The starting design was an 89-residue helical minibinder that laid a loop across its target, a DUF255 domain-containing protein from Sulfurimonas.

Target sequence: MKNIILILLFSVFVFADGYRDFAESMSYETSYEVALKRAKEQKKNLMVLMVTNYCPWCSKFEKKTLMDADIDRAIKAKYIPLIINKEEKEFPSFLNVPVVPTTFFIEASTEKPFHQSVGFSNKIDFKNLLDALK

Starting binder: DKEKEKVLKKAMKLFFDGGFMFPPEMQEKILKKYSLETLKLFHEFAKKVKREGKKNKQLRKNLVKVIKAIGNNMDDKSFEKMLKEFLSQ

Co-folded model of the target and the binder:
Amino acid sequence: MKNIILILLFSVFVFADGYRDFAESMSYETSYEVALKRAKEQKKNLMVLMVTNYCPWCSKFEKKTLMDADIDRAIKAKYIPLIINKEEKEFPSFLNVPVVPTTFFIEASTEKPFHQSVGFSNKIDFKNLLDALK
Amino acid sequence: DKEKEKVLKKAMKLFFDGGFMFPPEMQEKILKKYSLETLKLFHEFAKKVKREGKKNKQLRKNLVKVIKAIGNNMDDKSFEKMLKEFLSQ
């Protein structure tokens, strides 16, 4: 009885989502529809980070690159940032990629991706990408 | 099939070393979908990407095509043909 209860409580803690903690601390959206609406209101495009529950490279990208203050400011100057966990959230089918992390840059008015970046990117490379994109 | 699992695991490690991963459910789909012959080519392709991908722009474009083919559920024979073509470049 007690062991079953402890296992259930532990399972709940294991499913406590680090991506939602990242989203809250970094003010990332977690709903595509909400992010799209805000992007249109603010006349910005979307940046969508696709992740899963067990993704060490996703965590490294978040911590080493996306949490950097200069990178975060550069992102938010042009985009509404959105993070989606493929296992826990509904999303448009065109964001369904077979690898993680994957970053999409999407024109809000047409919902057409104009760039897709596969995998981890360090601060220097990511900043260069942001500077090259619209 | 244990031989397919071994070959796939080697390919997955090479991609992981490159900064990304196929989630477990995608790995299961790949394992079920593709023959041992195709998975051996996939492993050879992963080795080429790790060895040459940084300095070979066409190979990086081909990697994106391989990822899209898997995501679009390309059939075994077509995928085998694609991998053979990319390995010959």
């Amino acid at each position: 009885m007690k062991n079953i209860i402890l296992i259930l409580l532990f399972s709940v803690f294991v499913f406590a989502d680090g991506y939602r903690d990242f989203a809250e601390s970094m003010s990332y959206e977690t709903s595509y529809e909400v992010a799209l609406k805000r992007a249109k209101e603010q006349k910005k495009n979307l940046m969508v980070l696709m992740v899963t529950n067990y993704c060490p490279w996703c965590s490294k990208f978040e911590k080493k690159t996306l949490m950097d203050a200069d990178i975060d400011r550069a992102i938010k100057a042009k985009y509404i940032p959105l993070i989606i966990n493929k296992e826990e959230k509904e999303f448009p089918s065109f964001l369904n990629v077979p690898v993680v992390p994957t970053t999409f840059f999407i024109e809000a008015s047409t919902e057409k991706p104009f760039h897709q970046s596969v995998g981890f990117s360090n601060k220097i490379d990511f900043k260069n990408l942001l500077d090259a994109l619209k | 099939d244990k031989e397919k699992e071994k070959v796939l695991k080697k390919a997955m490690k090479l991609f992981f070393d490159g900064g990304f991963m196929f989630p477990p459910e995608m790995q299961e789909k790949i394992l079920k979908k593709y023959s041992l012959e195709t998975l051996k080519l996939f492993h050879e392709f992963a080795k080429k990407v790790k060895r040459e991908g940084k300095k070979n722009k066409q190979l990086r474009k081909n990697l994106v095509k391989v990822i899209k083919a898997i995501g679009n559920n390309m059939d075994d024979k077509s995928f085998e043909k694609m991998l053979k073509e990319f390995l010959s470049q």

In that loop, Gly19 and Met21 made backbone hydrogen bonds with the target's Phe120 and Val100, respectively. Binder residues Phe20, Phe22, Met26 and Ile67 covered a hydrophobic patch formed by the target's Pro98, Val99 and Val118, while Phe16 leaned on target Trp57. Every structure and effect here came from comparing computed models, and nothing was measured.

## Mutant 1: F20L

The binder's Phe20 rested on target Val99 and Val118. With F20L, predicted binding stayed about level. Leucine reached both valines, suggesting that an aromatic ring was dispensable here. The starting sequence remained the working design.

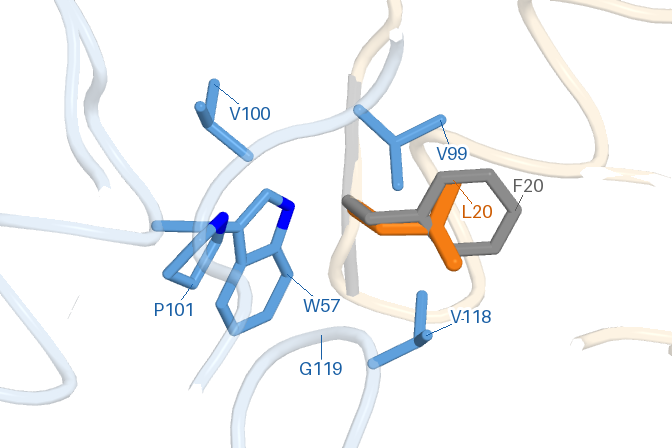
F20L near target Val99 and Val118, with the old side chain gray, the new one orange and target residues blue. Dashes in these pictures mark polar contacts in a single prediction; the text follows the consensus of the predictions, so the two can differ.

## Mutant 2: G19K, F22W, E25L

Gly19 bonded to target Phe120, Phe22 covered target Pro98 and Val99, and Glu25 sat near the target's like-charged Glu87. Together, these edits severely impaired predicted binding and were dropped. No reliable pose emerged, so contacts could not identify a culprit.

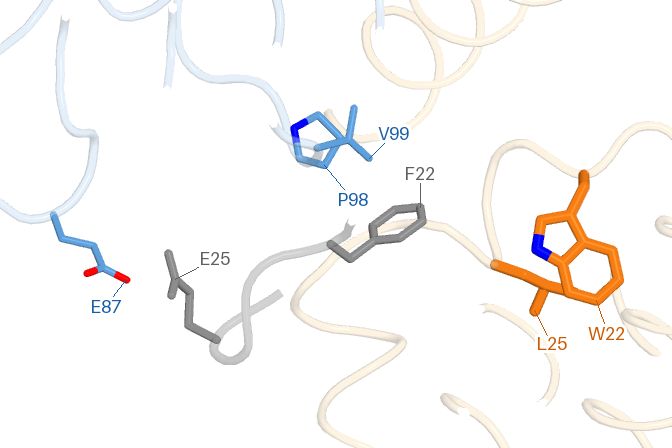
F22W and E25L overlaid on the earlier pose, beside target Glu87, Pro98 and Val99.

## Mutant 3: M21Q, F22L

Met21 touched target Cys55, and neighbouring Phe22 lay on the hydrophobic patch. The pair of edits seemed to leave predicted affinity far lower and was discarded. The binder could not be placed confidently, perhaps because its loop had lost too much nonpolar surface.

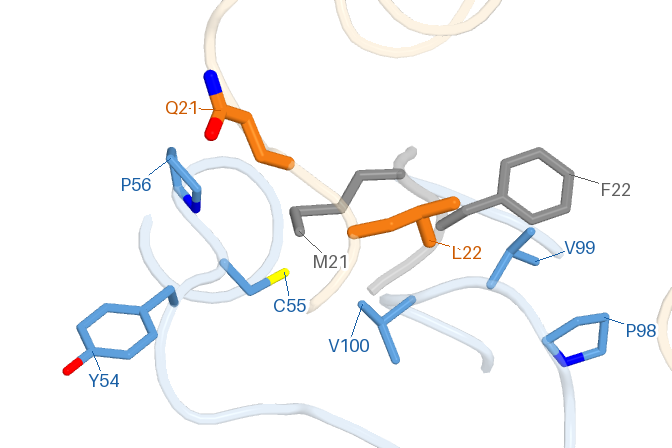
M21Q and F22L overlaid on the earlier pose, near target Cys55, Pro98 and Val99.

## Mutant 4: M26E

Met26, in the binder's second helix, contacted target Pro98. M26E behaved as an improved binder in the prediction and became the working design. Glutamate kept that contact and added a salt bridge to target Lys86, the likely source of the gain. The binder's Pro23 and Ile70 also settled against target Val100 and Pro98, respectively.

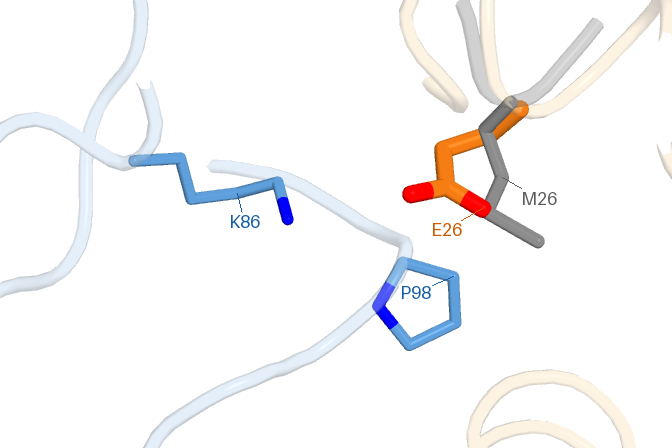
M26E beside target Lys86 and Pro98.

## Mutant 5: P23F, V64Y

Loop residue Pro23 sat against target Thr52 and Val100, while Val64 in helix 4 grazed target Gln116 and Val118. With both edits, the modelled binder appeared to hold far less tightly, so neither stayed. Tyr64 packed more closely and Phe23 gained a backbone bond to target Pro98, but the Lys86 salt bridge disappeared. Losing proline's rigidity may have rearranged the loop.

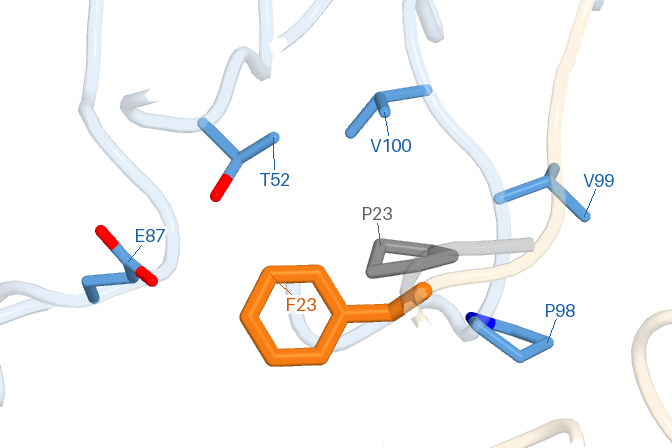
P23F among target Thr52, Pro98 and Val100.

## Mutant 6: F22W, K68E

Phe22 lay over target Pro98 and Val99, and Lys68 in helix 4 just reached target Gln116. Predicted binding went sharply downward, and the pair was dropped. Both replacements kept those contacts, but the binder's Pro23 and Ile70 lost their packing. The larger ring may have wedged them away, although the charge reversal could also have mattered.

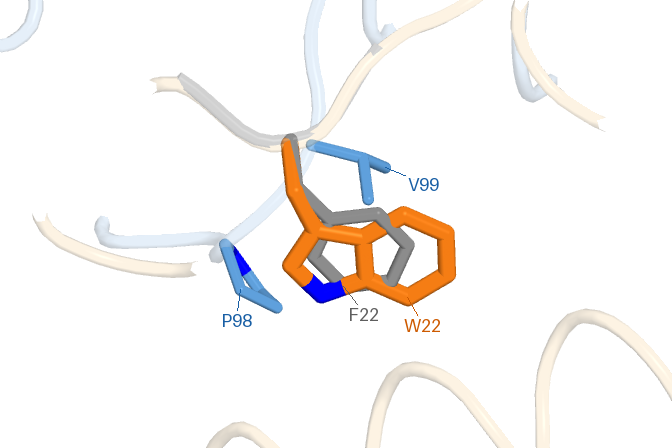
F22W against target Pro98 and Val99.

## Mutant 7: F16A, E26Q, K68R

Phe16, Glu26 and Lys68 faced the target's Trp57, Lys86 and Gln116, respectively. This combination greatly weakened computed binding and was set aside. Ala16 kept the backbone bond to Trp57 without the packing, and neutral Gln26 lost the salt bridge. Those losses probably outweighed Arg68's new hydrogen bond to Gln116.

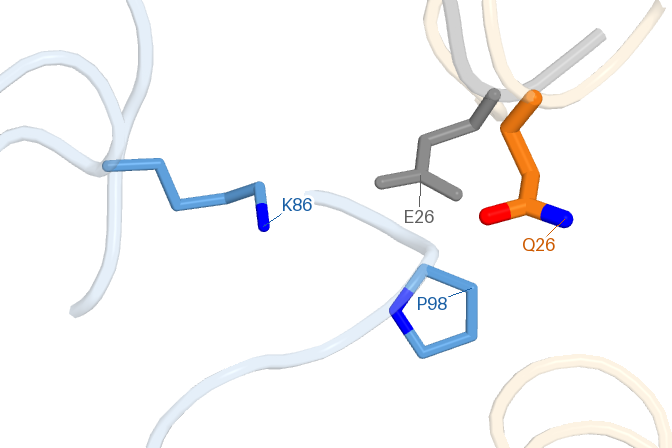
E26Q beside target Lys86 and Pro98.

## Mutant 8: F20M

Phe20 still covered target Val99 and Val118. F20M seemed to leave predicted affinity about where it was, and phenylalanine stayed. Methionine touched both valines, and binder Met21 gained packing against target Val100. As with leucine, another sizeable hydrophobe apparently sufficed.

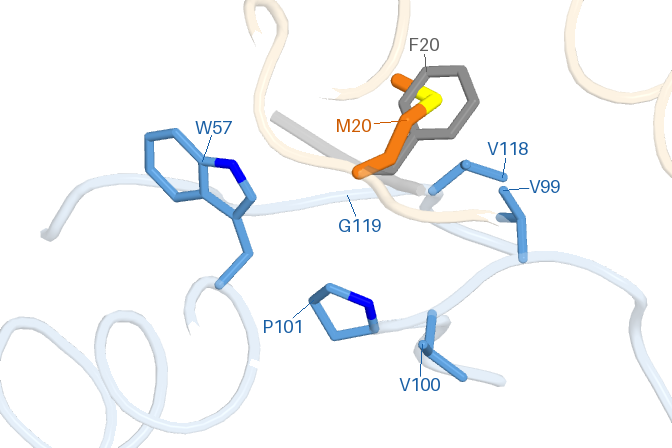
F20M near target Val99 and Val118.

## Mutant 9: F20L, E26R

Phe20 sat on the target's valines, and Glu26 paired with its Lys86. The double mutant was modelled as a badly compromised binder and rejected. Leu20 traded target Val118 for Gly119, and the salt bridge vanished. Since F20L alone had been neutral earlier, placing a positive arginine near Lys86 was the likelier cause.

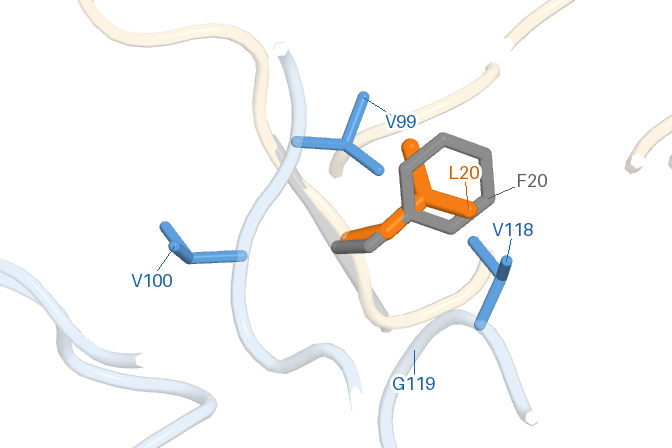
F20L near target Val99, Val118 and Gly119, with the old binder overlaid on the new pose.

## Mutant 10: G19W

Gly19 met target Phe120 backbone to backbone. With G19W, the binder was predicted to bind much less tightly, so glycine stayed. Tryptophan kept the hydrogen bond and added packing against target Trp57 and Phe120, so the contacts did not explain the loss. Possibly the loop needed a backbone shape that glycine adopts most easily.

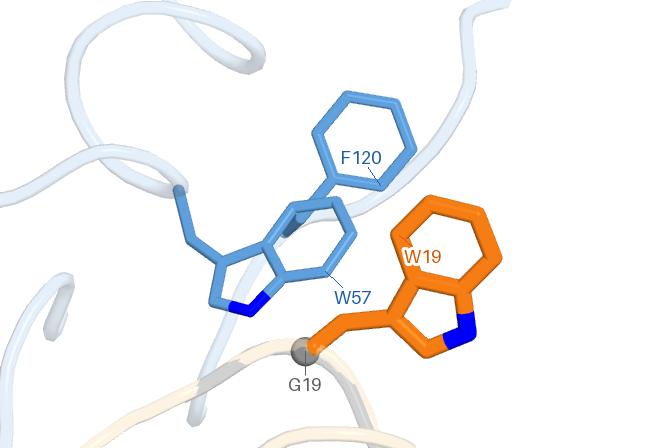
G19W beside target Trp57 and Phe120.

## Mutant 11: F20Q, I67V

Phe20 and helix 4's Ile67 shared target Val99 and Val118, with Ile67 also reaching Pro98. Computed binding moved downward, and the pair was not kept. Those contacts persisted, and binder Leu63 joined in at Val118. A polar amide on a greasy patch was a plausible cost, though neither edit was isolated.

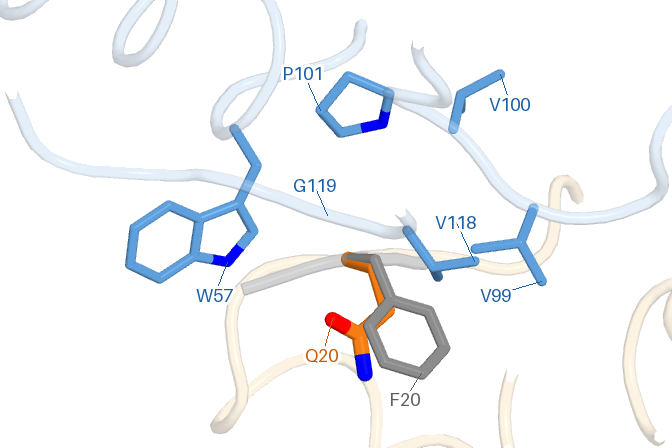
F20Q near target Val99 and Val118.

## Mutant 12: K68N, S88A

Lys68 only brushed target Gln116, and Ser88 in helix 5 had no lasting target contact. This pair was worth a look, because it improved predicted binding, and both edits entered the working design. Asn68 hydrogen-bonded to Gln116 while Ala88 stayed out of contact, making the amide pairing the likelier, though unproven, contributor.

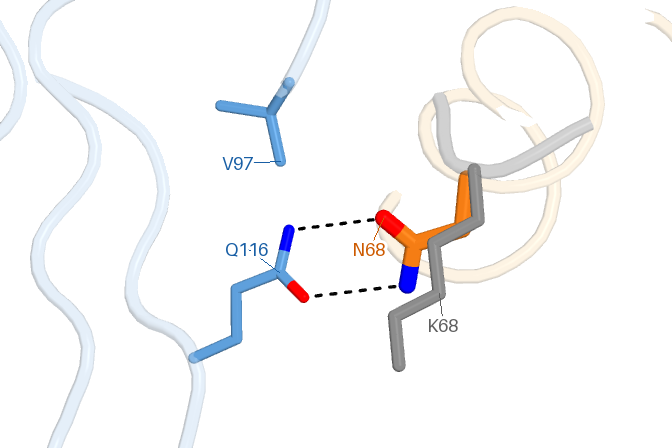
K68N near target Val97 and Gln116.

## Mutant 13: F16W, E26D

Phe16 in helix 1 leaned on target Trp57, and Glu26 bridged to target Lys86. The edits left expected affinity roughly unchanged and were not adopted. Trp16 touched target Pro56 as well as Trp57, and Asp26 preserved the bridge. Keeping an aromatic and an acid seemed to be enough.

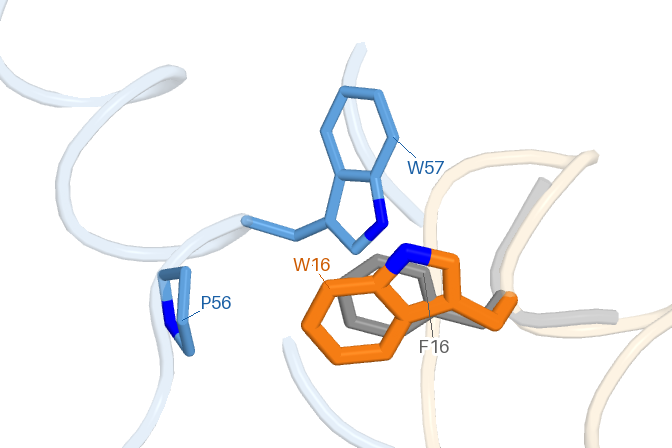
F16W against target Pro56 and Trp57.

## Mutant 14: F22L

Phe22 covered target Pro98 and Val99. On its own, F22L behaved as a weaker binder in the prediction and was dropped. Leucine reached the same residues but presumably covered them less fully than a flat ring, which stacks well against proline.

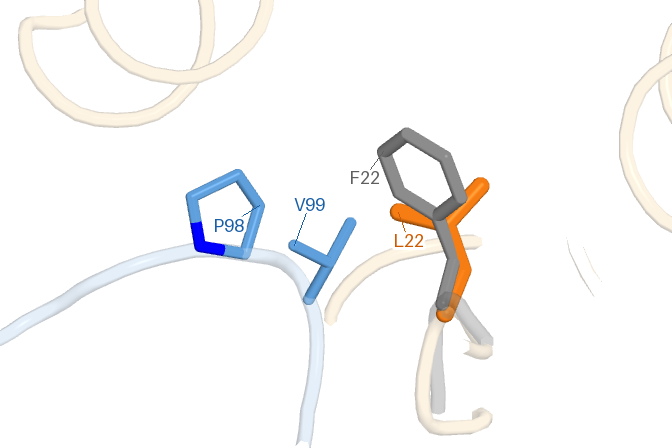
F22L against target Pro98 and Val99.

## Mutant 15: G18A, L41A, I67V

Gly18 in helix 1 and Leu41 in helix 3 made no consistent target contact, while Ile67 touched target Pro98, Val99 and Val118. With all three edits, the modelled binder appeared to bind more tightly and became the working design. Val67 gave up Val118, binder Leu63 picked it up, and neither alanine engaged the target. Repacking or a helix steadied by Ala18 might have helped, but I67V had also featured in the weaker mutant 11, and no single edit could be credited.

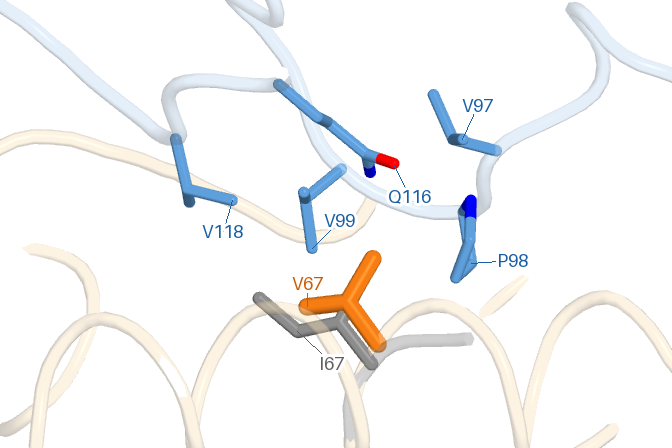
I67V near target Pro98, Val99 and Val118.

## Mutant 16: I70N

Ile70 in helix 4 rested against target Pro98. Predicted binding showed no clear movement with I70N, and isoleucine stayed. Asparagine only skimmed the proline, suggesting that this contact contributed little.

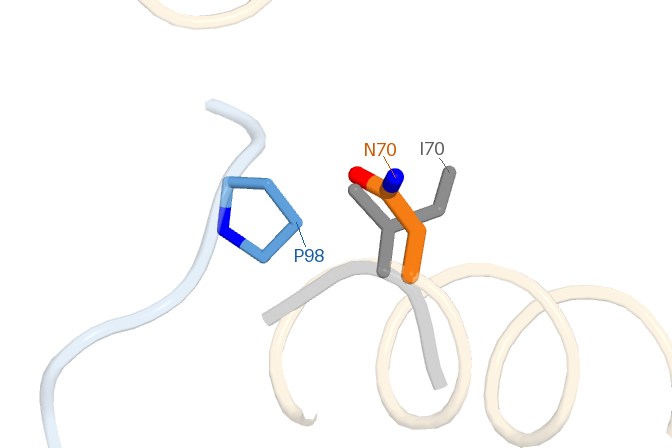
I70N beside target Pro98.

## Mutant 17: F20N, P23I

Phe20 now contacted target Val99, Val118 and Gly119, and Pro23 met target Thr52 and Val100. The two edits heavily impaired predicted binding and were discarded. Asn20 made only glancing contacts. Ile23, like Phe23 before it, formed a backbone bond to target Pro98 while the Lys86 salt bridge broke. Both lost hydrophobic cover and a shifted loop were plausible causes.

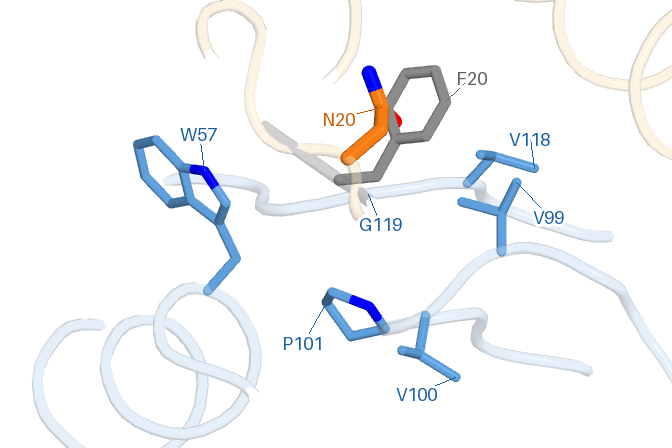
F20N near target Val99, Val118 and Gly119.

## Mutant 18: K2N, N73G

Neither Lys2 in helix 1 nor loop residue Asn73 held a steady target contact. The edits seemed to leave computed affinity about the same, probably because the replacements also stayed clear of the interface. Neither was kept.

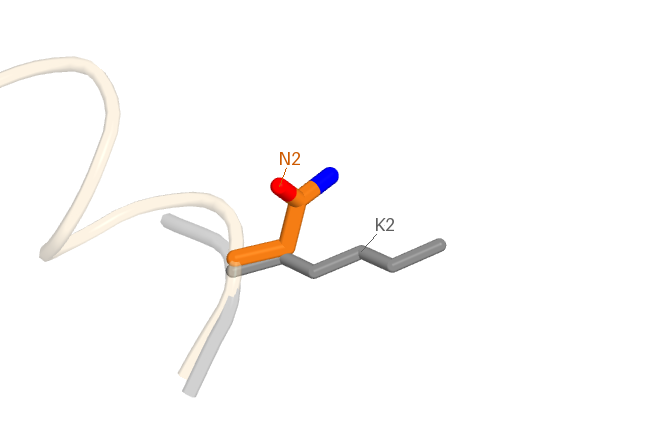
K2N, with no target residue close enough to draw.

## The resulting design and what the target favored

The best design was mutant 15, carrying G18A, M26E, L41A, I67V, K68N and S88A. Its predicted binding was far better than the start's, with a confidently modelled interface.

Final binder: DKEKEKVLKKAMKLFFDAGFMFPPEEQEKILKKYSLETLKAFHEFAKKVKREGKKNKQLRKNLVKVVNAIGNNMDDKSFEKMLKEFLAQ

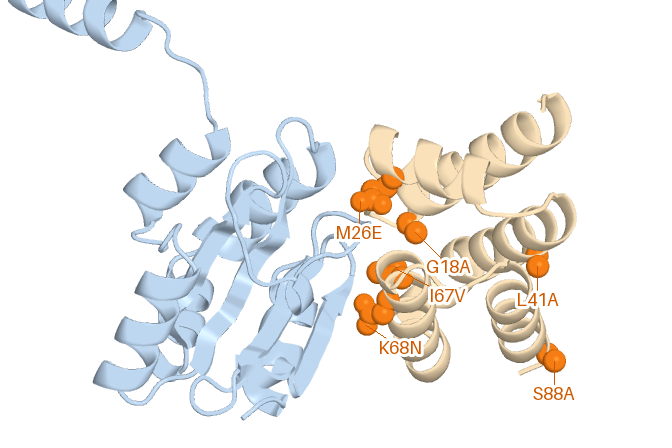
The final complex, with the target pale blue, the binder pale orange and side chains changed from the start as orange spheres.

The predictions favored a binder loop bonded through its backbone to target Val100 and Phe120, with Gly19, Met21 and Pro23 retained. Over the target's Pro98, Val99 and Val118, they preferred phenylalanine at binder position 22 and accepted phenylalanine, leucine or methionine at 20, supported by aliphatic residues at 63 and 67. Around that core, they favored an aromatic at 16 against target Trp57, an acid at 26 facing target Lys86 and, less certainly, asparagine at 68 beside target Gln116.

The clearest things to avoid were tryptophan at binder position 19 and leucine at 22. On the weaker evidence of combined edits, the predictions also argued against polar amides at 20, tryptophan at 22, bulky replacements for Pro23, and a neutral or positive residue in place of the acid at 26.